A site built from helices that mix leucines with charged side chains poses a double problem: a binder has to cover greasy surface while leaving the neighbouring charges with water or a suitable partner. Here that site belongs to a resolvase/invertase-type recombinase catalytic domain-containing protein from Methylobacterium, and the binder is a nanobody. Every structure is a model, and every verdict on binding is a prediction drawn from scoring the modelled interface.

Target sequence: MSFIVTARHTARDVSFQRGSMLAALEQALTLVSSGMEGVLIRDSSGRSHTPAEFSRALLDARTGKETARPISRAA

Starting nanobody: QVQLAESGGGLVQPGGSLRLSCSASGGTSRILFMGWYRQAPGKQRELVASIDIIDPGYTNYADSVKGRFTISRDNVEKRVYLEMNNLKPEDTAVYYCNAIGVSGDYWGQGTQVTVSS

Structure prediction before any mutation:
Amino acid sequence: MSFIVTARHTARDVSFQRGSMLAALEQALTLVSSGMEGVLIRDSSGRSHTPAEFSRALLDARTGKETARPISRAA
Amino acid sequence: QVQLAESGGGLVQPGGSLRLSCSASGGTSRILFMGWYRQAPGKQRELVASIDIIDPGYTNYADSVKGRFTISRDNVEKRVYLEMNNLKPEDTAVYYCNAIGVSGDYWGQGTQVTVSS
Repeated sequence: MSFIVTARHTARDVSFQRGSMLAALEQALTLVSSGMEGVLIRDSSGRSHTPAEFSRALLDARTGKETARPISRAA
Repeated sequence: QVQLAESGGGLVQPGGSLRLSCSASGGTSRILFMGWYRQAPGKQRELVASIDIIDPGYTNYADSVKGRFTISRDNVEKRVYLEMNNLKPEDTAVYYCNAIGVSGDYWGQGTQVTVSS
């Protein structure tokens, strides 16, 4: 599993593990739409991304564009 | 499954303009990205423009179309547009709508754009 999706709700944190960039983004968007705050996606290198940053980097990767904040996809 | 319907292709003189439209219908998958690709005879399919559905201010363009083409999204319906201005003969191709969701990638059937004097 390469991605950890985390969020905060009041006084507790939640965490989900996902095996793909698309699944991680989908989980993150679900948490945002349910009203959670501080939603982050941590990649395999330990770098955290907001859902918007992660989405933009994923689009860049699929279109062949270099990005300033690449997402680690190590198996 | 998501179905994509394209419209707006046609024949235009160099320097002219066209507007392509693509609407997505069906399916329950969340669409994350939409875009346009094109393929001229004898060439590989190439990106023209893409838009992040989650962050619609974020777009990517092929260098060859920057400043001439604009991708945009309709907030009310699941529809994207490609405004093509100052068209050149090298823009001649079949243009395909593309959508990317969690459950897979989807493609339209294509619409012909021909720029010829």

Residues are numbered sequentially along each chain, without an antibody numbering scheme. Each variant is made from, and compared with, the reference, meaning the best design so far.

## Variant 1: position 33

The swap is phenylalanine 33 to glutamate, in the binder's CDR1 loop. The ring rests against the target's Ser55, Leu58 and Leu59. The modelled interface deteriorates sharply, and no reliable pose emerges. A likely reason is that a carboxylate pressed against leucines gives up its water and gets nothing in return.

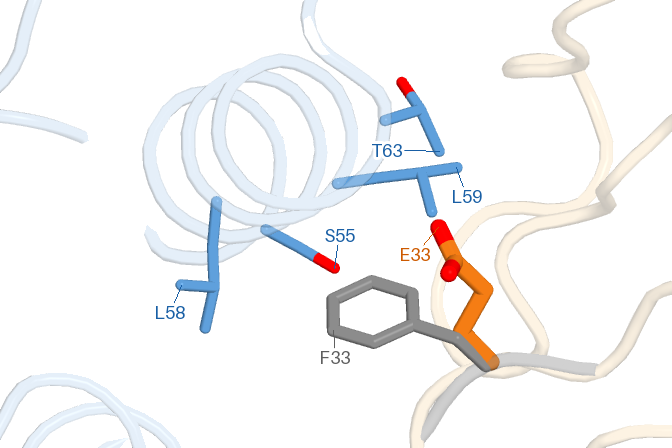
Phenylalanine 33 to glutamate, laid onto the earlier pose near target Ser55, Leu58, Leu59 and Thr63, with the old side chain gray, the new one orange and target residues blue. Only one of the repeated predictions is pictured each time, with dashes for its possible hydrogen bonds; the discussion ignores those that don't recur across predictions.

## Variant 2: positions 33 and 105

Phenylalanine 33 to histidine changes the same leucine-facing ring, while aspartate 105 to serine, in CDR3, replaces a salt-bridge partner of target Arg62. The predicted loss is large, and the binder cannot be placed with confidence. Either the more polar ring or the missing charge could be responsible.

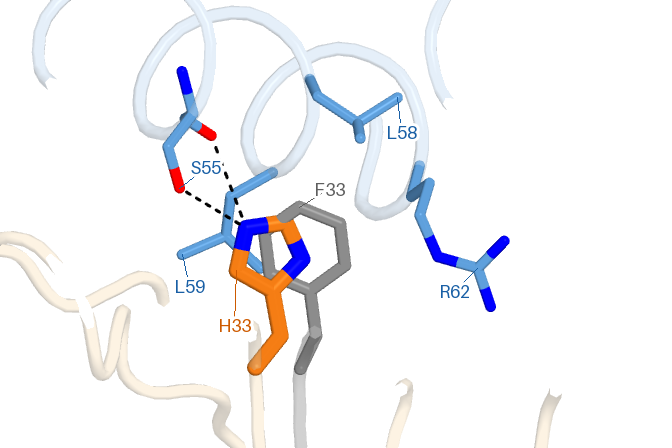
Phenylalanine 33 to histidine, with target Ser55, Leu58, Leu59 and Arg62.

## Variant 3: positions 58 and 100

Tyrosine 58 to histidine comes with isoleucine 100 to glutamine. The CDR2 tyrosine lies against target Arg56, Leu59 and Asp60 and hydrogen bonds to that aspartate; the CDR3 isoleucine touches target Arg62. By the score, this variant is far inferior, and its pose is uncertain. Both swaps reduce nonpolar surface, which may matter, but their effects cannot be separated.

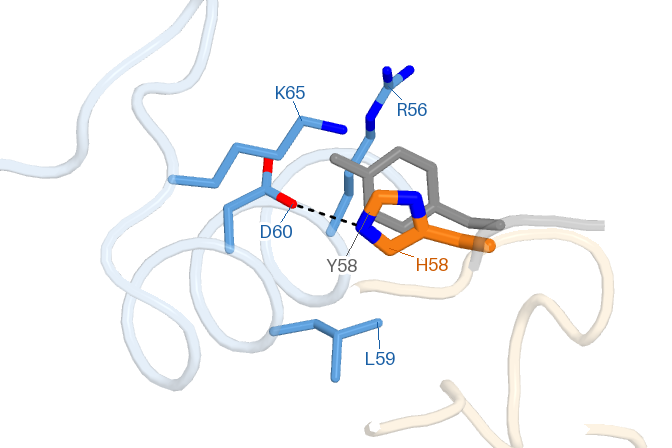
Tyrosine 58 to histidine, with target Arg56, Leu59, Asp60 and Lys65.

## Variant 4: position 105

Aspartate 105 to serine now appears alone, again replacing the partner of target Arg62. The modelled interface holds about level. Ser105 has no lasting contact with the target, so the salt bridge seems dispensable, perhaps because water competes well for these charges. This also points to His33 as the main difficulty in variant 2.

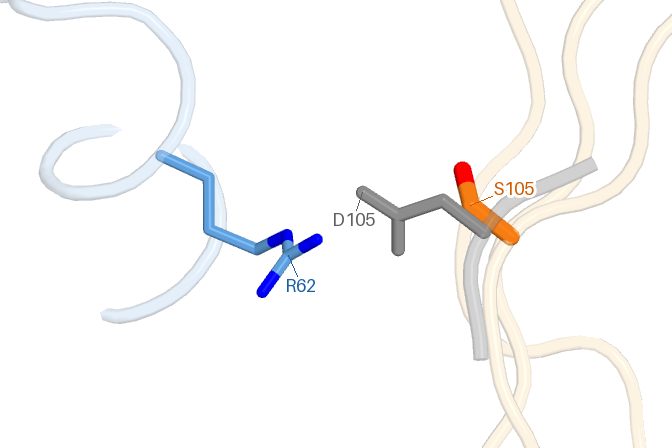
Aspartate 105 to serine, with target Arg62.

## Variant 5: position 105

Aspartate 105 to arginine reverses the charge that pairs with target Arg62. The result is a predicted loss, with no dependable pose. Repulsion between the two arginines is plausible, since installing a like charge is a harsher change than simply removing an opposite one.

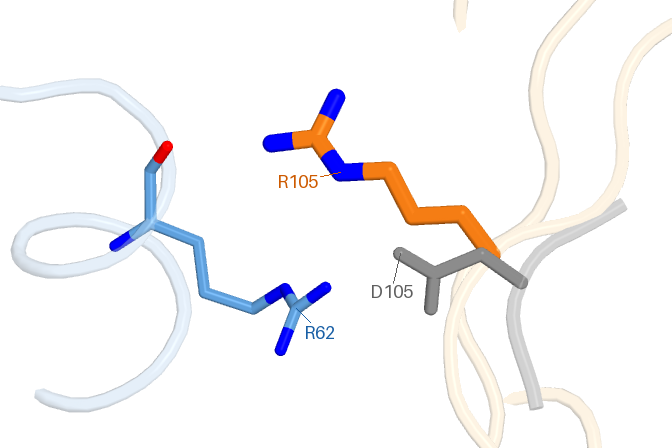
Aspartate 105 to arginine, laid onto the earlier pose beside target Arg62.

## Variant 6: positions 33 and 50

Phenylalanine 33 to leucine is paired with serine 50 to valine in CDR2. The ring covers target Ser55, Leu58 and Leu59, whereas the serine only grazes target Leu59 and Thr63. There is no appreciable predicted change.

Leu33 now meets target Leu59 and Arg62, and Val50 settles against Leu59 and Thr63. The binder's Asp52 adds packing with target Ser55 and a hydrogen bond to the Arg56 backbone, and its Asn60 packs against Thr63. Keeping the patch hydrophobic may suffice, although one swap could be compensating for the other. The starting design remains the reference.

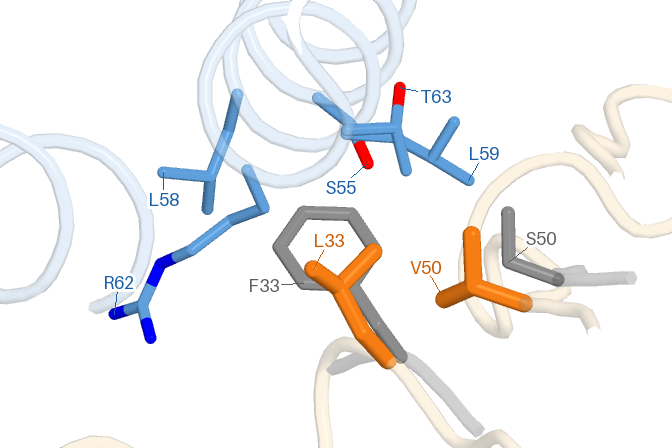
Phenylalanine 33 to leucine and serine 50 to valine, with target Ser55, Leu58, Leu59, Arg62 and Thr63.

## Variant 7: position 105

Aspartate 105 to alanine leaves a methyl group in place of the carboxylate facing target Arg62. The modelled interface deteriorates greatly, and no convincing pose is found. The missing salt bridge cannot explain this, because serine lacks it too. The loop may prefer a small polar residue here, but the contacts do not settle the matter.

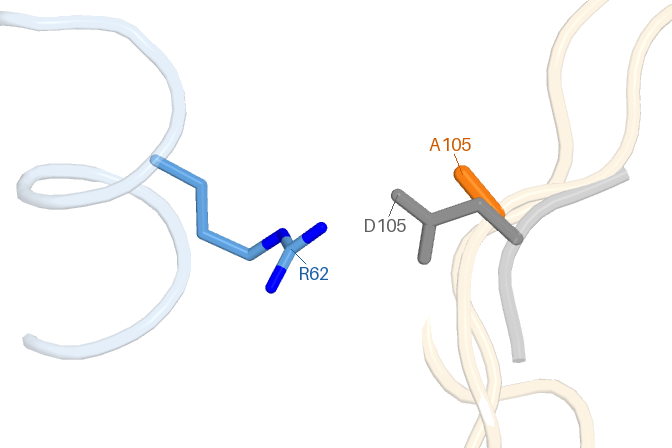
Aspartate 105 to alanine, laid onto the earlier pose beside target Arg62.

## Variant 8: position 50

Serine 50 to phenylalanine puts a large ring where the binder only brushes target Leu59 and Thr63. The score leaves this variant roughly tied with the reference. Phe50 contacts target Leu59, the binder's Leu32 reaches target Leu22, and its Asn60 packs against Leu59 and Thr63. However, the salt bridge from binder Arg30 to target Glu26 disappears, so the changes may cancel.

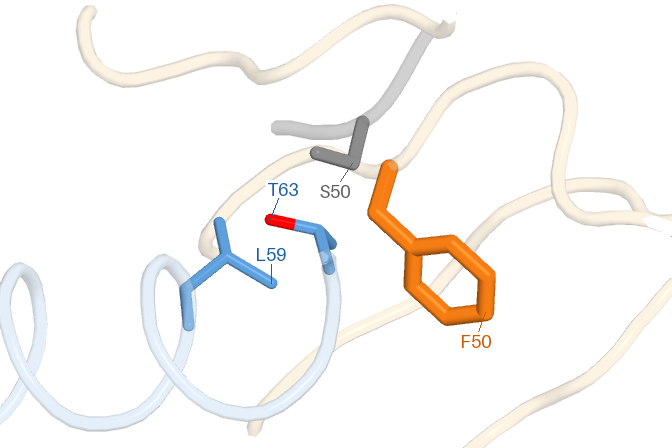
Serine 50 to phenylalanine, with target Leu59 and Thr63.

## Variant 9: position 30

Arginine 30 to glycine removes a CDR1 side chain that pairs with target Glu26 and lies along target Leu29. This variant is inferior by the score. Gly30 makes no steady contact, though the binder's Leu32 picks up target Leu22. Since variant 8 loses the same salt bridge without a net penalty, the lost packing or a floppier loop may contribute here.

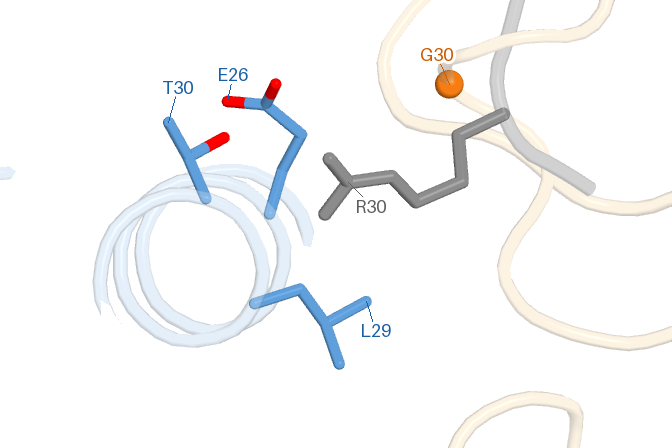
Arginine 30 to glycine, with target Glu26, Leu29 and Thr30.

## Variant 10: position 32

Leucine 32 to phenylalanine enlarges a CDR1 residue whose only partner is target Leu25. The modelled interface improves. Phe32 spans target Leu22, Leu25, Glu26 and Leu29, and the binder's Arg30 gains a hydrogen bond to target Thr30. Residues three or four apart share a helix face, and the broad ring probably covers this leucine-rich face more fully. This variant becomes the reference.

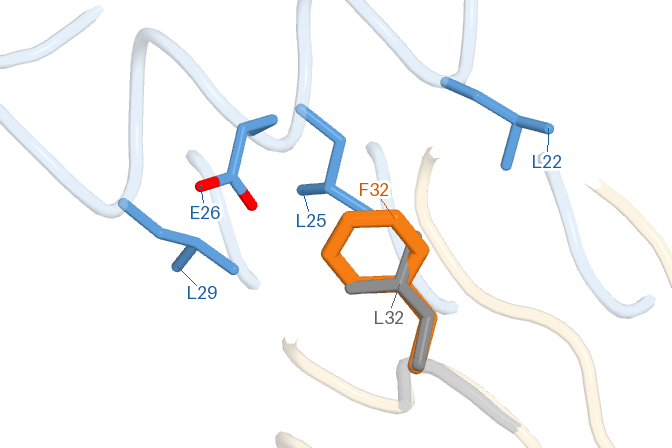
Leucine 32 to phenylalanine, with target Leu22, Leu25, Glu26 and Leu29.

## Variant 11: position 29

Serine 29 to glycine trims a CDR1 residue that has no regular contact with the target. Neither a gain nor a loss is predicted. The glycine makes no steady contact either, and the loop apparently tolerates the extra freedom. The reference keeps its serine.

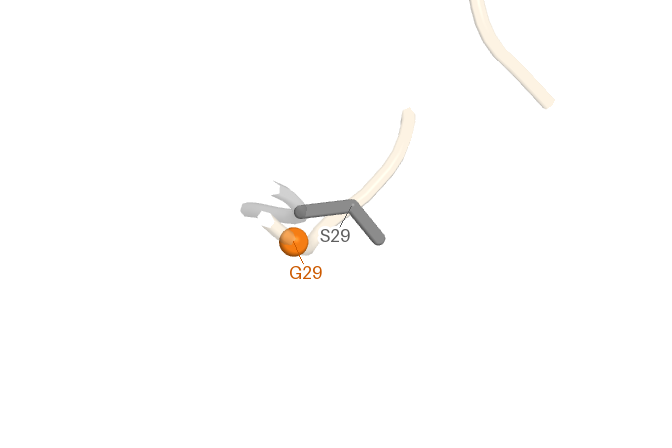
Serine 29 to glycine, with no target residue close enough to draw.

## Variant 12: positions 33 and 50

Phenylalanine 33 to proline accompanies serine 50 to aspartate. The ring sits on target Ser55, Leu58 and Leu59, and the serine skims Leu59 and Thr63. A large predicted loss follows, with no trustworthy pose. Proline shortens the side chain and constrains the backbone, while aspartate brings charge to a leucine surface; either could be costly.

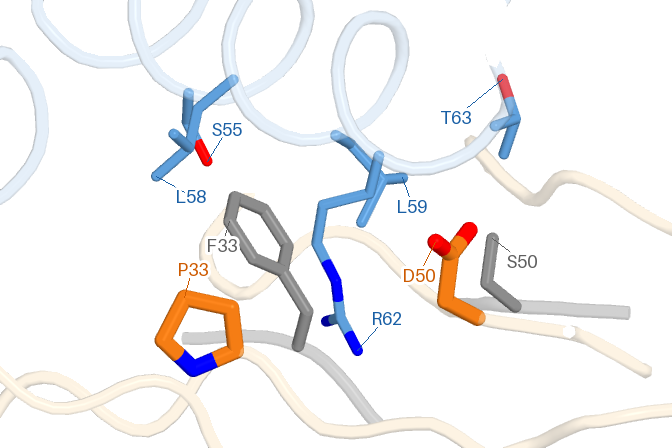
Phenylalanine 33 to proline and serine 50 to aspartate, with target Ser55, Leu58, Leu59, Arg62 and Thr63.

## Variant 13: positions 32 and 58

Phenylalanine 32 to leucine is combined with tyrosine 58 to histidine. The first ring covers target Leu22, Leu25, Glu26 and Leu29; the second touches target Arg56, Leu59 and Asp60, hydrogen bonding to the last. The variant is much inferior by the score.

Leu32 retains only Leu22 and Leu25. His58 keeps only Arg56 and lacks the hydrogen bond. Undoing variant 10 presumably accounts for some of the loss, and the shorter reach of histidine may add to it.

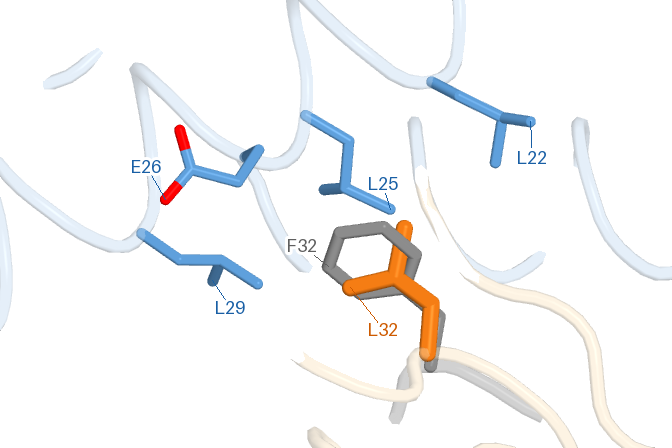
Phenylalanine 32 to leucine, with target Leu22, Leu25, Glu26 and Leu29.

## Variant 14: position 58

Tyrosine 58 to aspartate replaces the ring that lies across target Arg56 and Leu59 and bonds to Asp60. The modelled interface deteriorates severely, leaving the binder's placement unresolved. Although aspartate could in principle pair with the arginine, it probably covers the leucine poorly and repels the target's own aspartate.

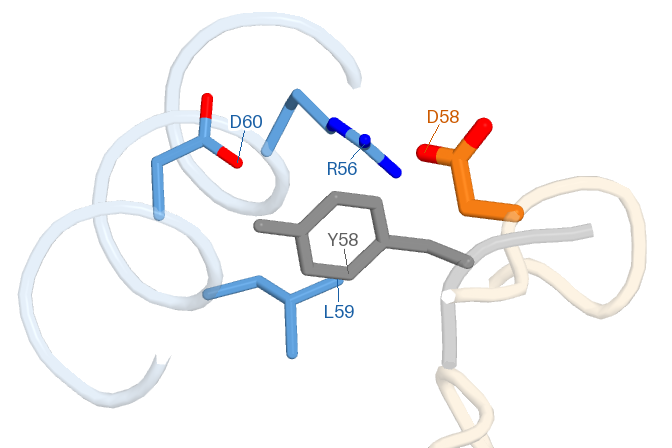
Tyrosine 58 to aspartate, with target Arg56, Leu59 and Asp60.

## Variant 15: positions 53 and 101

The swaps are isoleucine 53 to leucine in CDR2 and glycine 101 to arginine in CDR3. The isoleucine has no consistent target partner, and the glycine just brushes target Leu22. Together they bring a predicted gain.

Leu53 still has no partner, and Arg101 only grazes Leu22. Elsewhere, the binder's Ile54 gains contact with target Ser55, while its Arg30 loses the hydrogen bond to Thr30. These contacts do not clearly explain the gain, which may reflect loop shape, and neither swap can be credited alone. Both pass into the new reference, alongside Phe32.

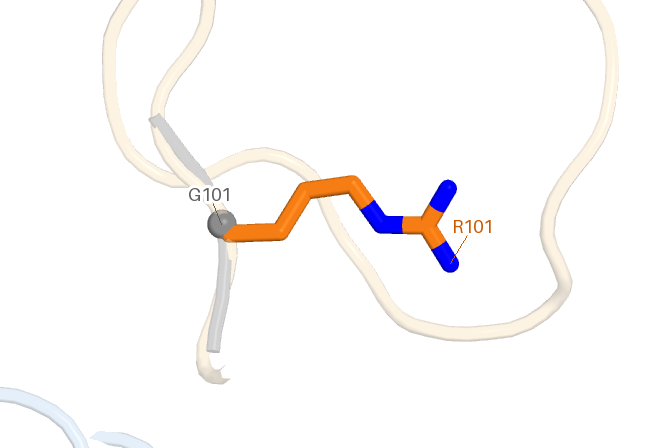
Glycine 101 to arginine, with no target residue close enough to draw.

## Variant 16: position 52

Aspartate 52 to proline replaces a CDR2 residue that hydrogen bonds to target Ser55. The score places this variant as inferior to the reference. Pro52 holds no contact and the pose shifts, with the binder's Asn60 trading target Lys65 for Leu59. The missing hydrogen bond, proline's backbone constraint, or both may be responsible.

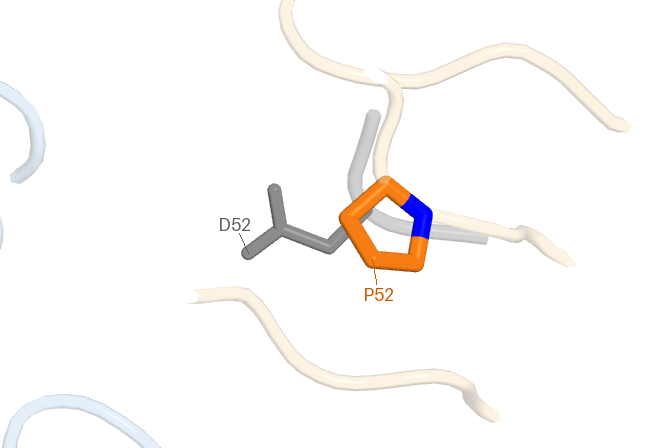
Aspartate 52 to proline, with the old binder laid onto the new pose and no target residue close enough to draw.

## Variant 17: position 58

Tyrosine 58 to phenylalanine removes just the hydroxyl from the residue that touches target Arg56 and Leu59 and hydrogen bonds to Asp60. The modelled interface deteriorates. Phe58 still packs against all three, but the hydrogen bond is gone. This suggests that the hydroxyl has value of its own, and the milder loss than with aspartate suggests that the ring does too.

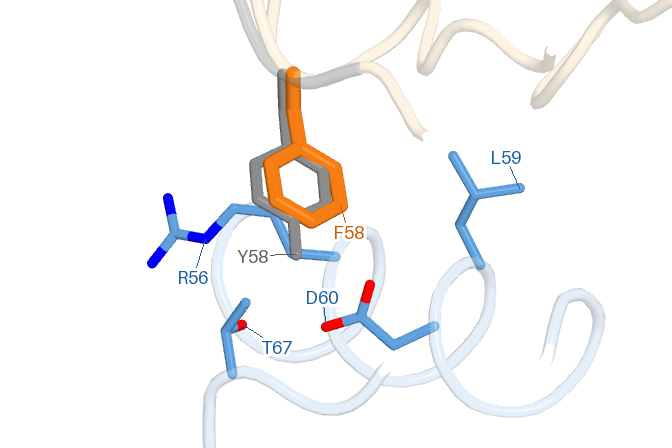
Tyrosine 58 to phenylalanine, with target Arg56, Leu59, Asp60 and Thr67.

## Variant 18: position 51

Isoleucine 51 to serine shrinks a CDR2 residue in marginal contact with target Leu59. The modelled interface is essentially unchanged by the score. Ser51 is just as marginal, and the binder's Asn60 adds contact with Leu59. This side chain seems to contribute little to the interface, and the swap is not kept.

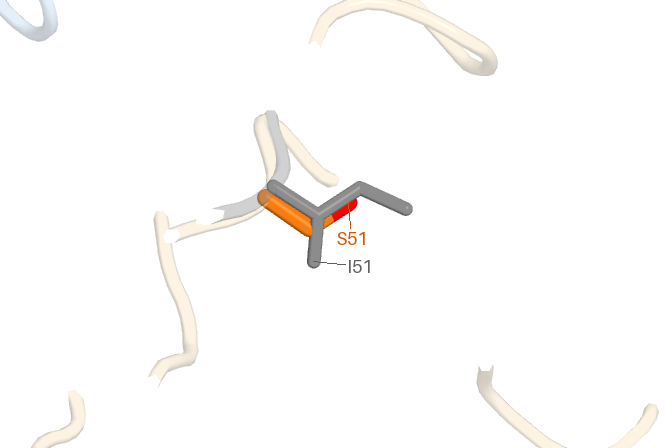
Isoleucine 51 to serine, with no target residue close enough to draw.

## What the target asks of a binder

The best design overall is variant 15, carrying leucine 32 to phenylalanine, isoleucine 53 to leucine and glycine 101 to arginine. It is far superior to the starting design by the score, although confidence in its predicted interface is only moderate.

Final nanobody: QVQLAESGGGLVQPGGSLRLSCSASGGTSRIFFMGWYRQAPGKQRELVASIDLIDPGYTNYADSVKGRFTISRDNVEKRVYLEMNNLKPEDTAVYYCNAIRVSGDYWGQGTQVTVSS

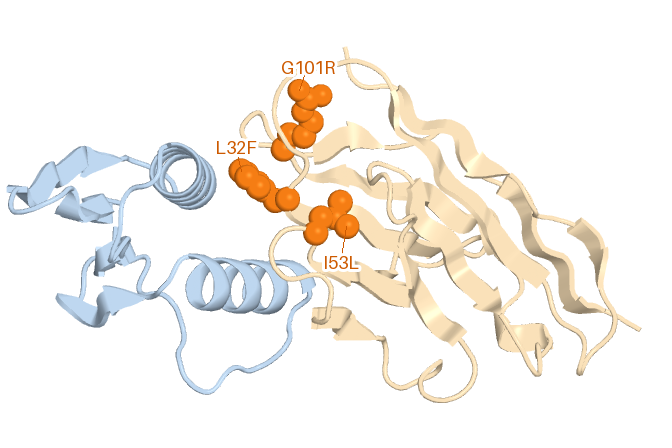
The whole final complex, with the target pale blue, the binder pale orange and side chains that differ from the start as orange spheres.

The predictions favor hydrophobic cover on two target patches. Binder position 32 does better with phenylalanine than leucine across target Leu22, Leu25 and Leu29. Position 33 suits a sizeable nonpolar side chain against target Leu58 and Leu59: phenylalanine serves, as does leucine when accompanied by Val50.

Around these patches, the models favor residues that combine packing with polar bonding. Binder Tyr58 covers target Leu59 while bonding to Asp60, and binder Arg30 lies along target Leu29 while pairing with Glu26. Asp52, which bonds to target Ser55, is preferred to proline. Leu53 and Arg101 are supported only as a pair. Position 105 accepts aspartate or serine, and positions 29, 50 and 51 show some latitude.

The predictions argue against charged or polar residues at binder position 33, losing the ring or hydroxyl at 58, glycine at 30, and arginine or alanine at 105.